Mutating a nanobody against an RNA 2',3'-cyclic phosphodiesterase

The target was an RNA 2',3'-cyclic phosphodiesterase from Actinomycetota, possibly a single domain of it, and the binder was a 122-residue nanobody.

Target sequence: MTQTRAKAPASFEGRERIRLFCALRLPPETVRELVEWQRHAFGDARDVRVLSAEHLHITLAFLGHRPVGEVESILDALREAAAGAERPLLSLRRYRETRSVGMLALDDEGGRAGLLARDLHTRLEALGVYEPERREWLPHVTVLRFKVRPRLRPQLPDLERFSPSDAAVYLSRLRPGGAQYEVLESVVLGGR

Starting nanobody: QVQLQESGGGLVQAGGSLRLSCAASGNTSSIKVYGWYRQAPGKEREFVASIWPGDFTFYADSVKGRFTISRDNAKNTVYLQMNSLKPEDTAVYYCAVSESVLEWLRGANLYWGQGTQVTVSS

Folding the sequences together gives this model.
């Protein structure tokens, strides 16, 4: 008899809340290229926050604060959506600004990322943890945050089409100086 | 393989404090979650506290505000600071770890220490 693993009782009674979101993770080479582009595109900009490498992703669903007891079913929903998905093939479309963020909007070949997002949203809605927006989900990467729109017009990164290899459920915690993200679990796309 | 060794148990008067330690050895780089369970005589083992990636912590209702879990990654050690101890805290305290948040939530495939006795006299 080697070391014995015993089952623990299910002791998380769901009252603790954690901030969660689901996202597609960018390939490491894509992240590296984006960070280099950000340095050149935003290096002279003032009063902006350039997002760091660990904050670059494509949000699939923001879940807000959820009871810990819901985490397992949320992870299962992501696994089930990922199992049915073709790997997205994405390319840069344009830079956009809202009142608070600058983002790269993406083209979605074959609508594959959109199909994954729709499937995931349906599953999360069925769990009661997500309300789909009226607008169609479209893929983007937030690259800049600000209080006042800088009205920048950077040239796009010279970035080849890319395919995220995995999706993840993230834990988010607000800290001085910005959010801290931790991957709770990731799921491979297109390979099971 | 991960091996766990608890220490810091003992006898203490009600209202007192103890600090438990659990040192992990072996394949410690794979550990995602550290936690503590306890088992009183004649009762089932129950959750006490856990610490997740990013030092996110969780506590059983019966110990919130009195117990604090923490860790030192350089020493691969998790701690349980237990303050304002009560006779009902008397139990064997077990360190537990998991390589996966999901398995931790399921209570499956955990590595366990051998336990350390905590006795709180009235």
């Amino acid at each position: 008899m080697t070391q014995t693993r015993a089952k623990a009782p299910a002791s998380f009674e769901g009252r603790e809340r954690i901030r969660l979101f689901c996202a597609l993770r960018l390939p490491p080479e894509t992240v590296r290229e984006l960070v280099e582009w950000q340095r050149h595109a935003f290096g002279d900009a003032r009063d902006v926050r350039v997002l760091s490498a660990e904050h670059l992703h494509i949000t699939l669903a923001f879940l807000g604060h959820r009871p810990v007891g819901e985490v397992e079913s949320i992870l299962d929903a992501l696994r089930e959506a990922a199992a049915g998905a073709e790997r997205p093939l994405l390319s840069l479309r344009r830079y956009r600004e809202t009142r608070s963020v600058g983002m790269l909007a993406l083209d979605d070949e074959g609508g594959r990322a959109g199909l994954l997002a729709r499937d995931l949203h349906t599953r999360l809605e069925a769990l009661g943890v997500y309300e789909p927006e009226r607008r169609e989900w479209l893929p983007h990467v937030t690259v800049l945050r600000f209080k006042v729109r800088p009205r920048l017009r950077p040239q796009l990164p010279d970035l080849e089409r890319f395919s995220p290899s995995d999706a993840a459920v993230y834990l988010s915690r607000l800290r001085p100086g910005g959010a801290q993200y931790e991957v709770l679990e990731s799921v491979v796309l297109g390979g099971r | 393989q991960v091996q766990l060794q608890e220490s810091g148990g003992g006898l203490v008067q009600a209202g007192g404090s103890l600090r438990l330690s659990c040192a992990a050895s072996g394949n410690t780089s794979s550990i995602k979650v550290y936690g503590w369970y306890r088992q009183a005589p004649g009762k089932e083992r129950e959750f006490v506290a856990s610490i997740w990636p990013g030092d996110f912590t969780f506590y059983a209702d019966s110990v919130k505000g009195r117990f604090t879990i923490s860790r030192d990654n350089a020493k691969n050690t998790v701690y349980l600071q237990m303050n304002s101890l009560k006779p009902e805290d008397t139990a064997v305290y077990y360190c537990a770890v998991s390589e996966s948040v999901l398995e931790w939530l399921r209570g499956a495939n955990l590595y366990w220490g051998q336990g350390t006795q905590v006795t709180v006299s009235s």

The site combined the target's N-terminal stretch, a helix bearing V68, V71, E72 and L75, and strands bearing I18, L171, R173 and L184. The nanobody met it mainly through its CDR2 and CDR3 loops, helped by the framework. Numbering is sequential along each chain and follows no antibody scheme.

All structures and binding outcomes here were computed predictions, and none came from an experiment. Each mutant was built on the best design so far, called the template, and compared with it.

Mutant 1. Y111D changed a CDR3 tyrosine that lay against target Q3 and R5 and hydrogen-bonded to the latter. Against the template, it likely tied on binding and was not kept. The aspartate formed a salt bridge with R5, and binder W112 also met that arginine, perhaps compensating for the lost ring.

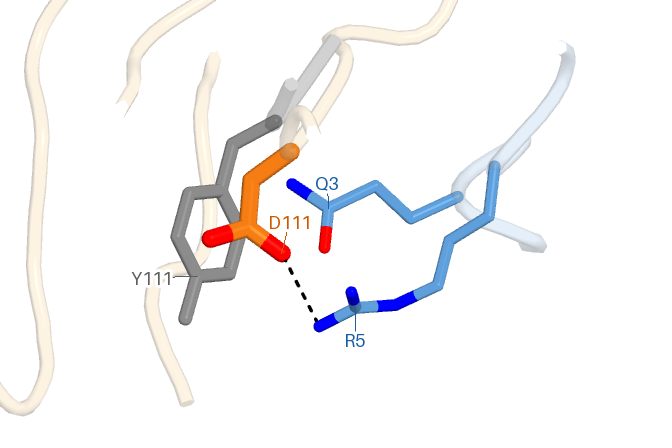
Y111D beside target Q3 and R5, with the old side chain gray, the new one orange and target residues blue. Only one of the repeated predictions is pictured each time, with dashes for its possible hydrogen bonds; a bond that most other predictions lack is treated as absent in the text.

Mutant 2. T57D altered a CDR2 threonine with no stable target contact, and L105I a CDR3 leucine touching target F12 and V71. The pair was a probable improvement and became the template. D57 gained a salt bridge and a backbone hydrogen bond to target R173, while I105 settled against target V68 and V71. Either charge pairing or a better hydrophobic fit on the helix could have been responsible.

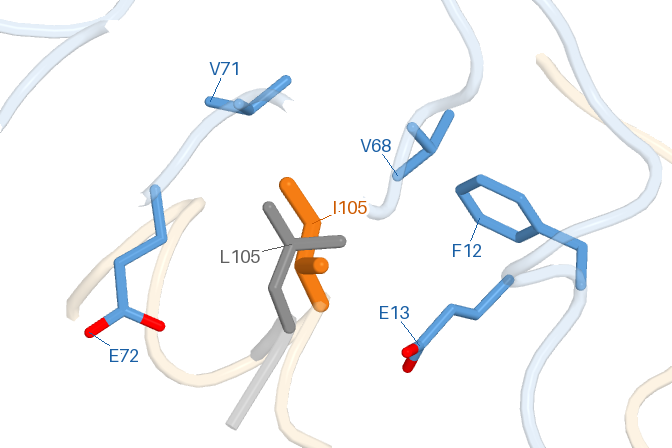
L105I with target F12, V68, V71 and E72.

Mutant 3. W52L replaced the CDR2 tryptophan that spanned target F12, I18 and L184. The predicted complex was far looser than the template's, so the tryptophan stayed. Leucine only grazed target L171. Although hydrophobic, it was apparently too small to cover this broad nonpolar patch.

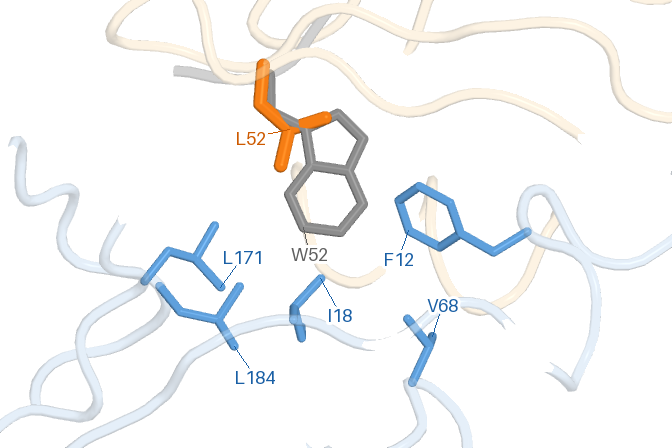
W52L amid target F12, I18, V68, L171 and L184.

Mutant 4. F56Y and F58V changed two CDR2 phenylalanines, the first touching target L171, S172, R173, Q180 and E182, the second target F12, E16 and I18. Predicted affinity went down, and both were discarded. Y56 hydrogen-bonded to E16 and lay against I18 and R173, while V58 no longer reached I18. Binder W52 also lost target L184, suggesting a rearranged loop, though neither mutation could be blamed alone.

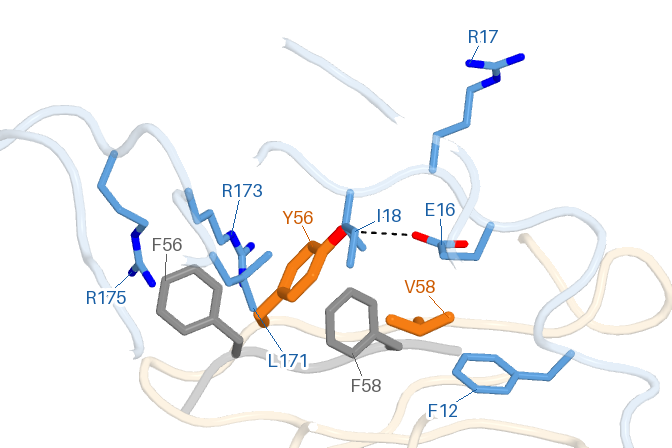
F56Y and F58V with target F12, E16, I18, L171 and R173.

Mutant 5. P53Y replaced a CDR2 proline resting on target E182, and F58Y added a hydroxyl to the ring beside target F12, E16 and I18. This mutant likely lost to the template on binding and was dropped. Y53 scarcely reached target Q180, and Y58 gave up I18 while hydrogen-bonding to target R173. The new bond may not have repaid the lost packing or the loss of proline's rigidity.

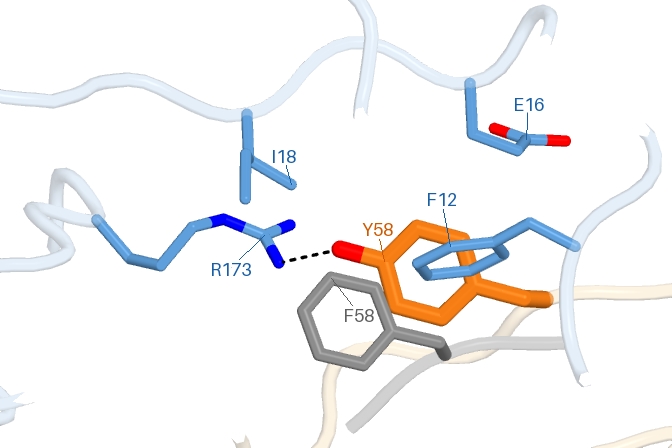
F58Y with target F12, E16, I18 and R173.

Mutant 6. F56Q put a polar side chain in place of the ring touching target L171, S172, R173, Q180 and E182. It was a probable improvement and was carried forward. Of those partners Q56 kept only R173, and binder D57 lost its bonds to that arginine. However, binder K32 gained a salt bridge with E182, and binder G54 a backbone hydrogen bond to target R175. Both had also appeared in mutants 4 and 5, so they did not explain the gain by themselves. Glutamine may simply have suited this charged surface better.

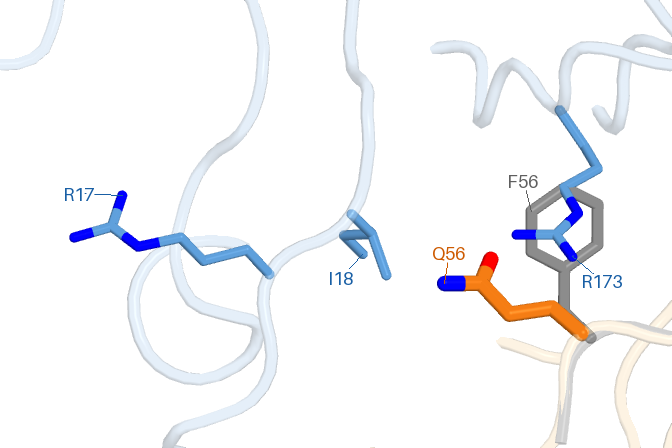
F56Q near target R17, I18 and R173, with the old binder laid onto the new pose.

Mutant 7. D55Q neutralized a CDR2 aspartate at the fringe of target R173 and R175, and L102S replaced a CDR3 leucine touching target L75 and E185. The modelled complex was much looser, and the template stood. Q55 hardly touched R173. S102 made a backbone hydrogen bond to E185 but left L75, and binder K32 lost its salt bridge. Removing hydrophobic bulk from the helix was a plausible cause, as was removing a negative charge near two arginines.

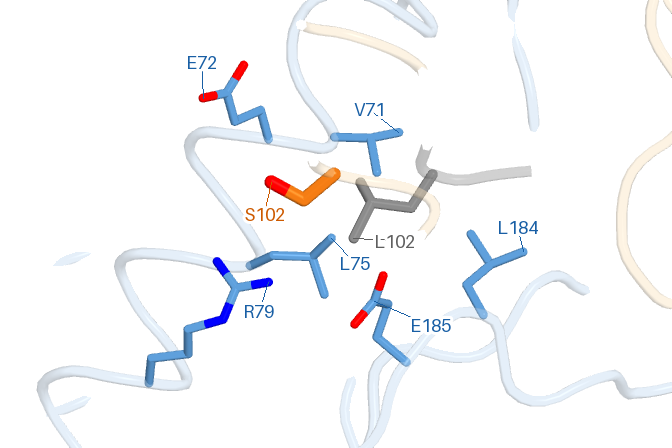
L102S with target V71, L75, L184 and E185.

Mutant 8. F58L replaced the ring then touching target E16 and I18, and L102M the leucine against target L75 and E185. Predicted affinity went up, making this the new template. L58 kept only E16, whereas M102 reached target V71, L75 and L184, and binder D61 gained a salt bridge with target R15. Flexible methionine seemed well suited to bridging helix and strand, but its contribution was not isolated.

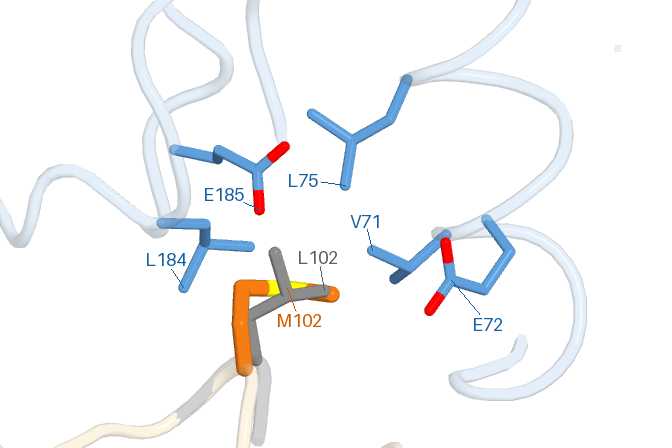
L102M with target V71, L75, L184 and E185.

Mutant 9. Q56D changed the glutamine that, in this template, lay along target R173 and hydrogen-bonded to the backbone of target R17. L110T changed a CDR3 leucine that brushed target T4 and A6. The pair likely lost to the template by a wide margin and was rejected. D56 formed salt bridges with target R173 and R175 but lacked the R17 bond, and T110 remained peripheral. If position 56 was responsible, glutamine's reach and ability to donate a hydrogen bond may have mattered more than charge pairing.

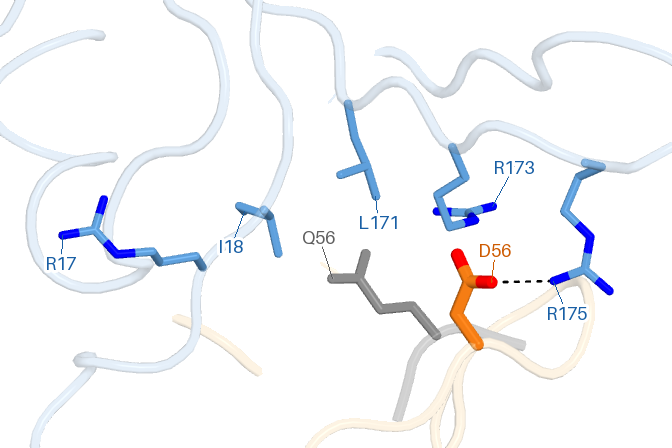
Q56D with target R17, R173 and R175.

Mutant 10. Y59P replaced a CDR2 tyrosine whose backbone hydrogen-bonded to target E16, and I105T the isoleucine against target V68 and V71. This was a probable large impairment and was not adopted. Proline, which has no backbone NH, touched E16 without the bond. The smaller, more polar T105 left both valines and only skimmed target S11 and E72. Either loss could have accounted for the result.

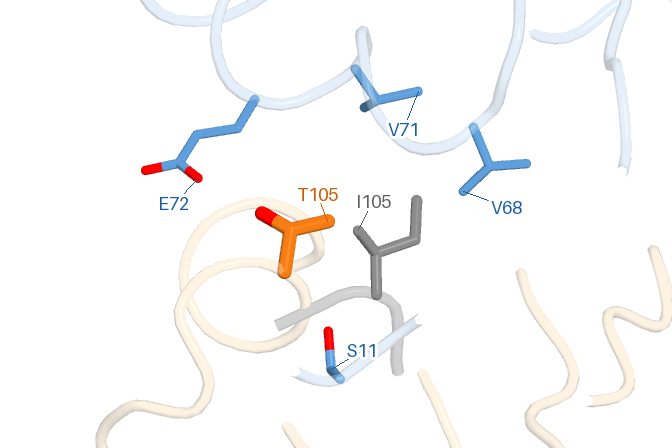
I105T with target S11, V68, V71 and E72.

Mutant 11. L58V shortened the leucine lying against target E16. The complex was predicted to be far looser, so leucine was retained. Valine still touched E16, but binder I105 lost target V71. The local contacts explained little, although a shorter side chain branching next to the backbone may have changed how the nanobody sat.

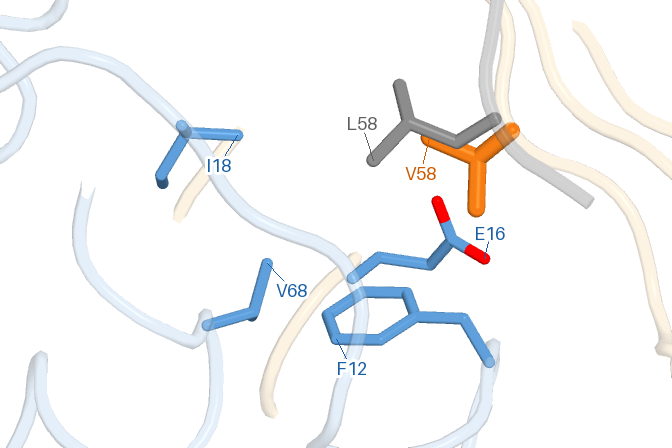
L58V with target F12, E16, I18 and V68.

Mutant 12. A108S and Y111L altered two CDR3 residues, neither of which had a lasting target contact in this template. Predicted affinity held steady, and the template was unchanged. S108 stayed out of contact, while L111 leaned on target Q3 and R5. As in mutant 1, contacts with this end of the target appeared to count for little.

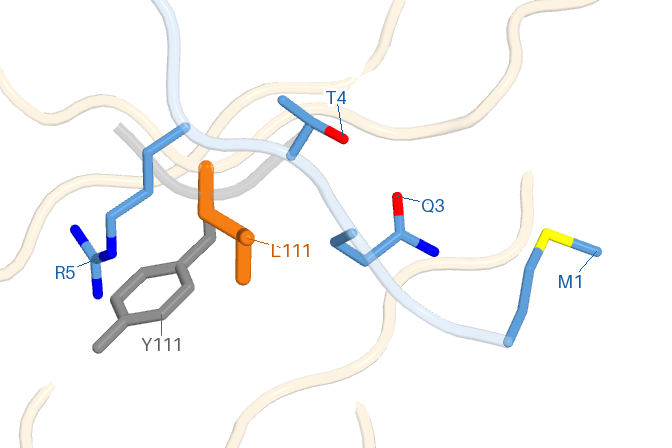
Y111L near target M1, Q3, T4 and R5.

Mutant 13. L58I changed the leucine beside target E16. R106Y replaced a CDR3 arginine that formed salt bridges with target E72 and E185, while lying near the like charge of target R79. The mutant likely lost heavily to the template and was set aside. I58 touched target F12 and E16, and Y106 lay against E72 with neither salt bridge. Lost charge pairing was one possible cause. Branching at 58 was another, since binder I105 again lost target V71, as it had with valine.

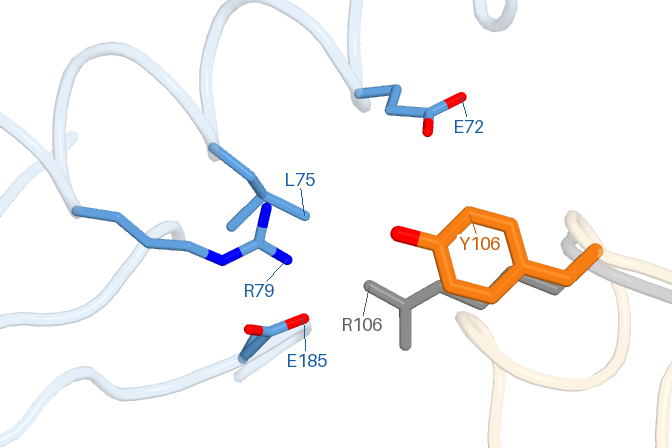
R106Y with target E72, L75, R79 and E185.

Mutant 14. P53K replaced the proline against target E182, and L58N the leucine against target E16. Together they were a probable severe impairment, and neither was kept. K53 made only glancing contact with target R173, N58 touched target F12 and E16, and binder K64 lost its salt bridge to E16. A lysine near an arginine, or a polar amide in leucine's place, may have unsettled CDR2.

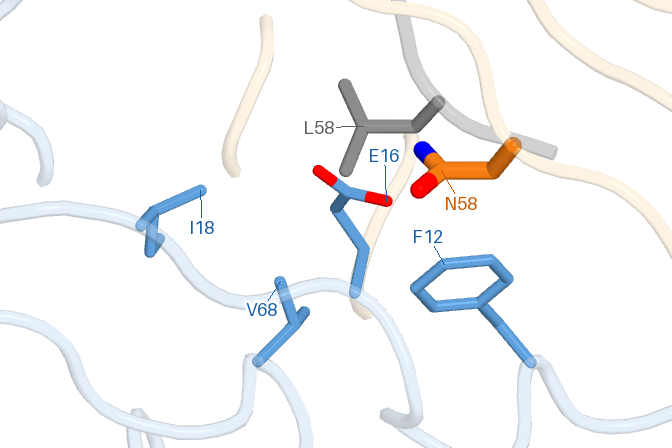
L58N with target F12, E16, I18 and V68.

Mutant 15. Y59F removed the hydroxyl from the residue whose backbone bonded to target E16, and R106S removed the arginine paired with target E72 and E185. The modelled complex was looser, and the template remained. F59 preserved the backbone bond, while S106 merely brushed target K7, A8 and E72, and binder Y37 lost target P9. The missing salt bridges seemed the likelier cause, though the two mutations were not separated.

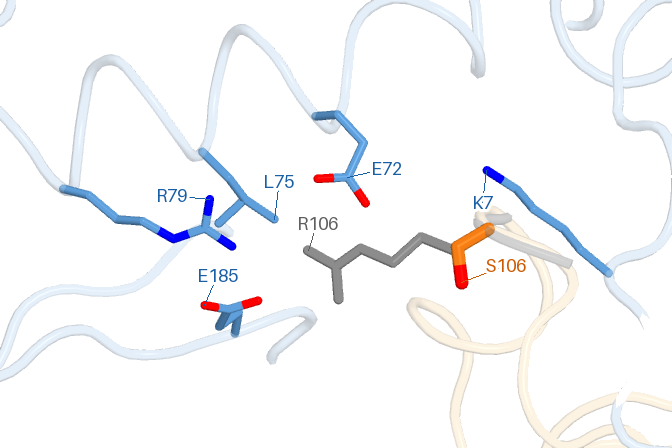
R106S with target K7, E72, R79 and E185.

Mutant 16. L58K put a positive charge in place of the leucine next to target E16. Predicted affinity fell sharply, and the mutation was discarded. Lysine touched the glutamate without forming a salt bridge, and binder Q56 lost its bond to the target R17 backbone. Together with the valine result, this suggested that leucine's particular shape and nonpolar character helped seat the loop.

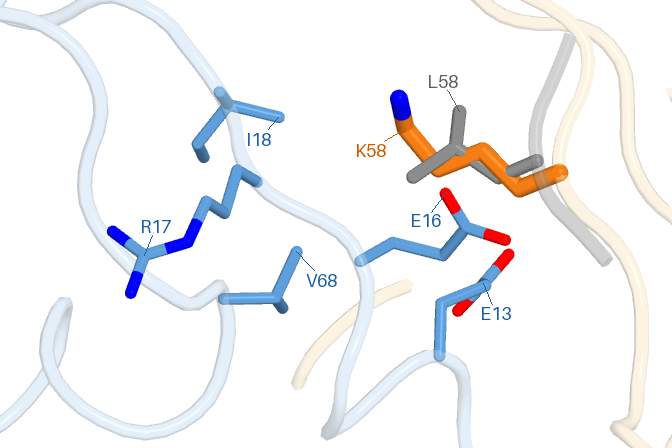
L58K with target E13, E16, R17, I18 and V68.

The best design was mutant 8, which carried F56Q, T57D, F58L, L102M and L105I. It was predicted to bind far better than the starting nanobody, with a confidently modelled interface.

Final nanobody: QVQLQESGGGLVQAGGSLRLSCAASGNTSSIKVYGWYRQAPGKEREFVASIWPGDQDLYADSVKGRFTISRDNAKNTVYLQMNSLKPEDTAVYYCAVSESVMEWIRGANLYWGQGTQVTVSS

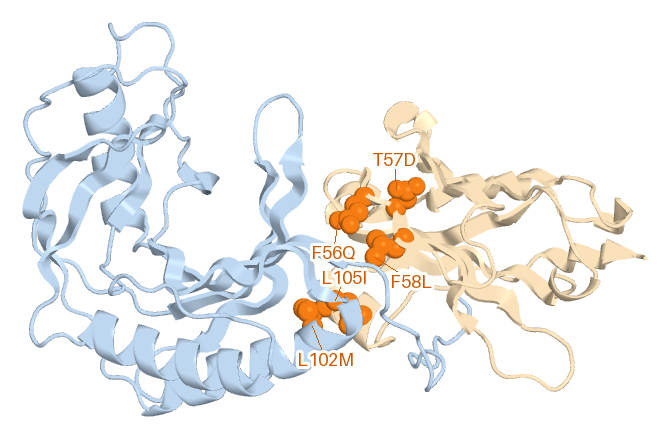
The whole final complex, with the target pale blue, the binder pale orange and side chains that differ from the start as orange spheres.

The predictions favored a hydrophobic center with polar contacts around it. The clearest evidence, from single mutations, lay in CDR2: a large aromatic at binder position 52, over target I18 and V68; glutamine over phenylalanine at 56, beside target R17 and R173; and leucine over valine or lysine at 58, beside target E16.

Paired mutations gave less certain support to binder M102 and I105 covering target V68, V71, L75 and L184, and to binder R106 pairing with target E72 and E185. They also argued for keeping binder P53 and the backbone hydrogen bond at 59. Binder positions 108 and 111 tolerated the changes tried.

The predictions counseled against shrinking W52, placing small polar residues at 102 or 105, removing the charge at 106, or exchanging L58 for a beta-branched or polar residue. Extra salt bridges were no guarantee of better predicted binding to this target.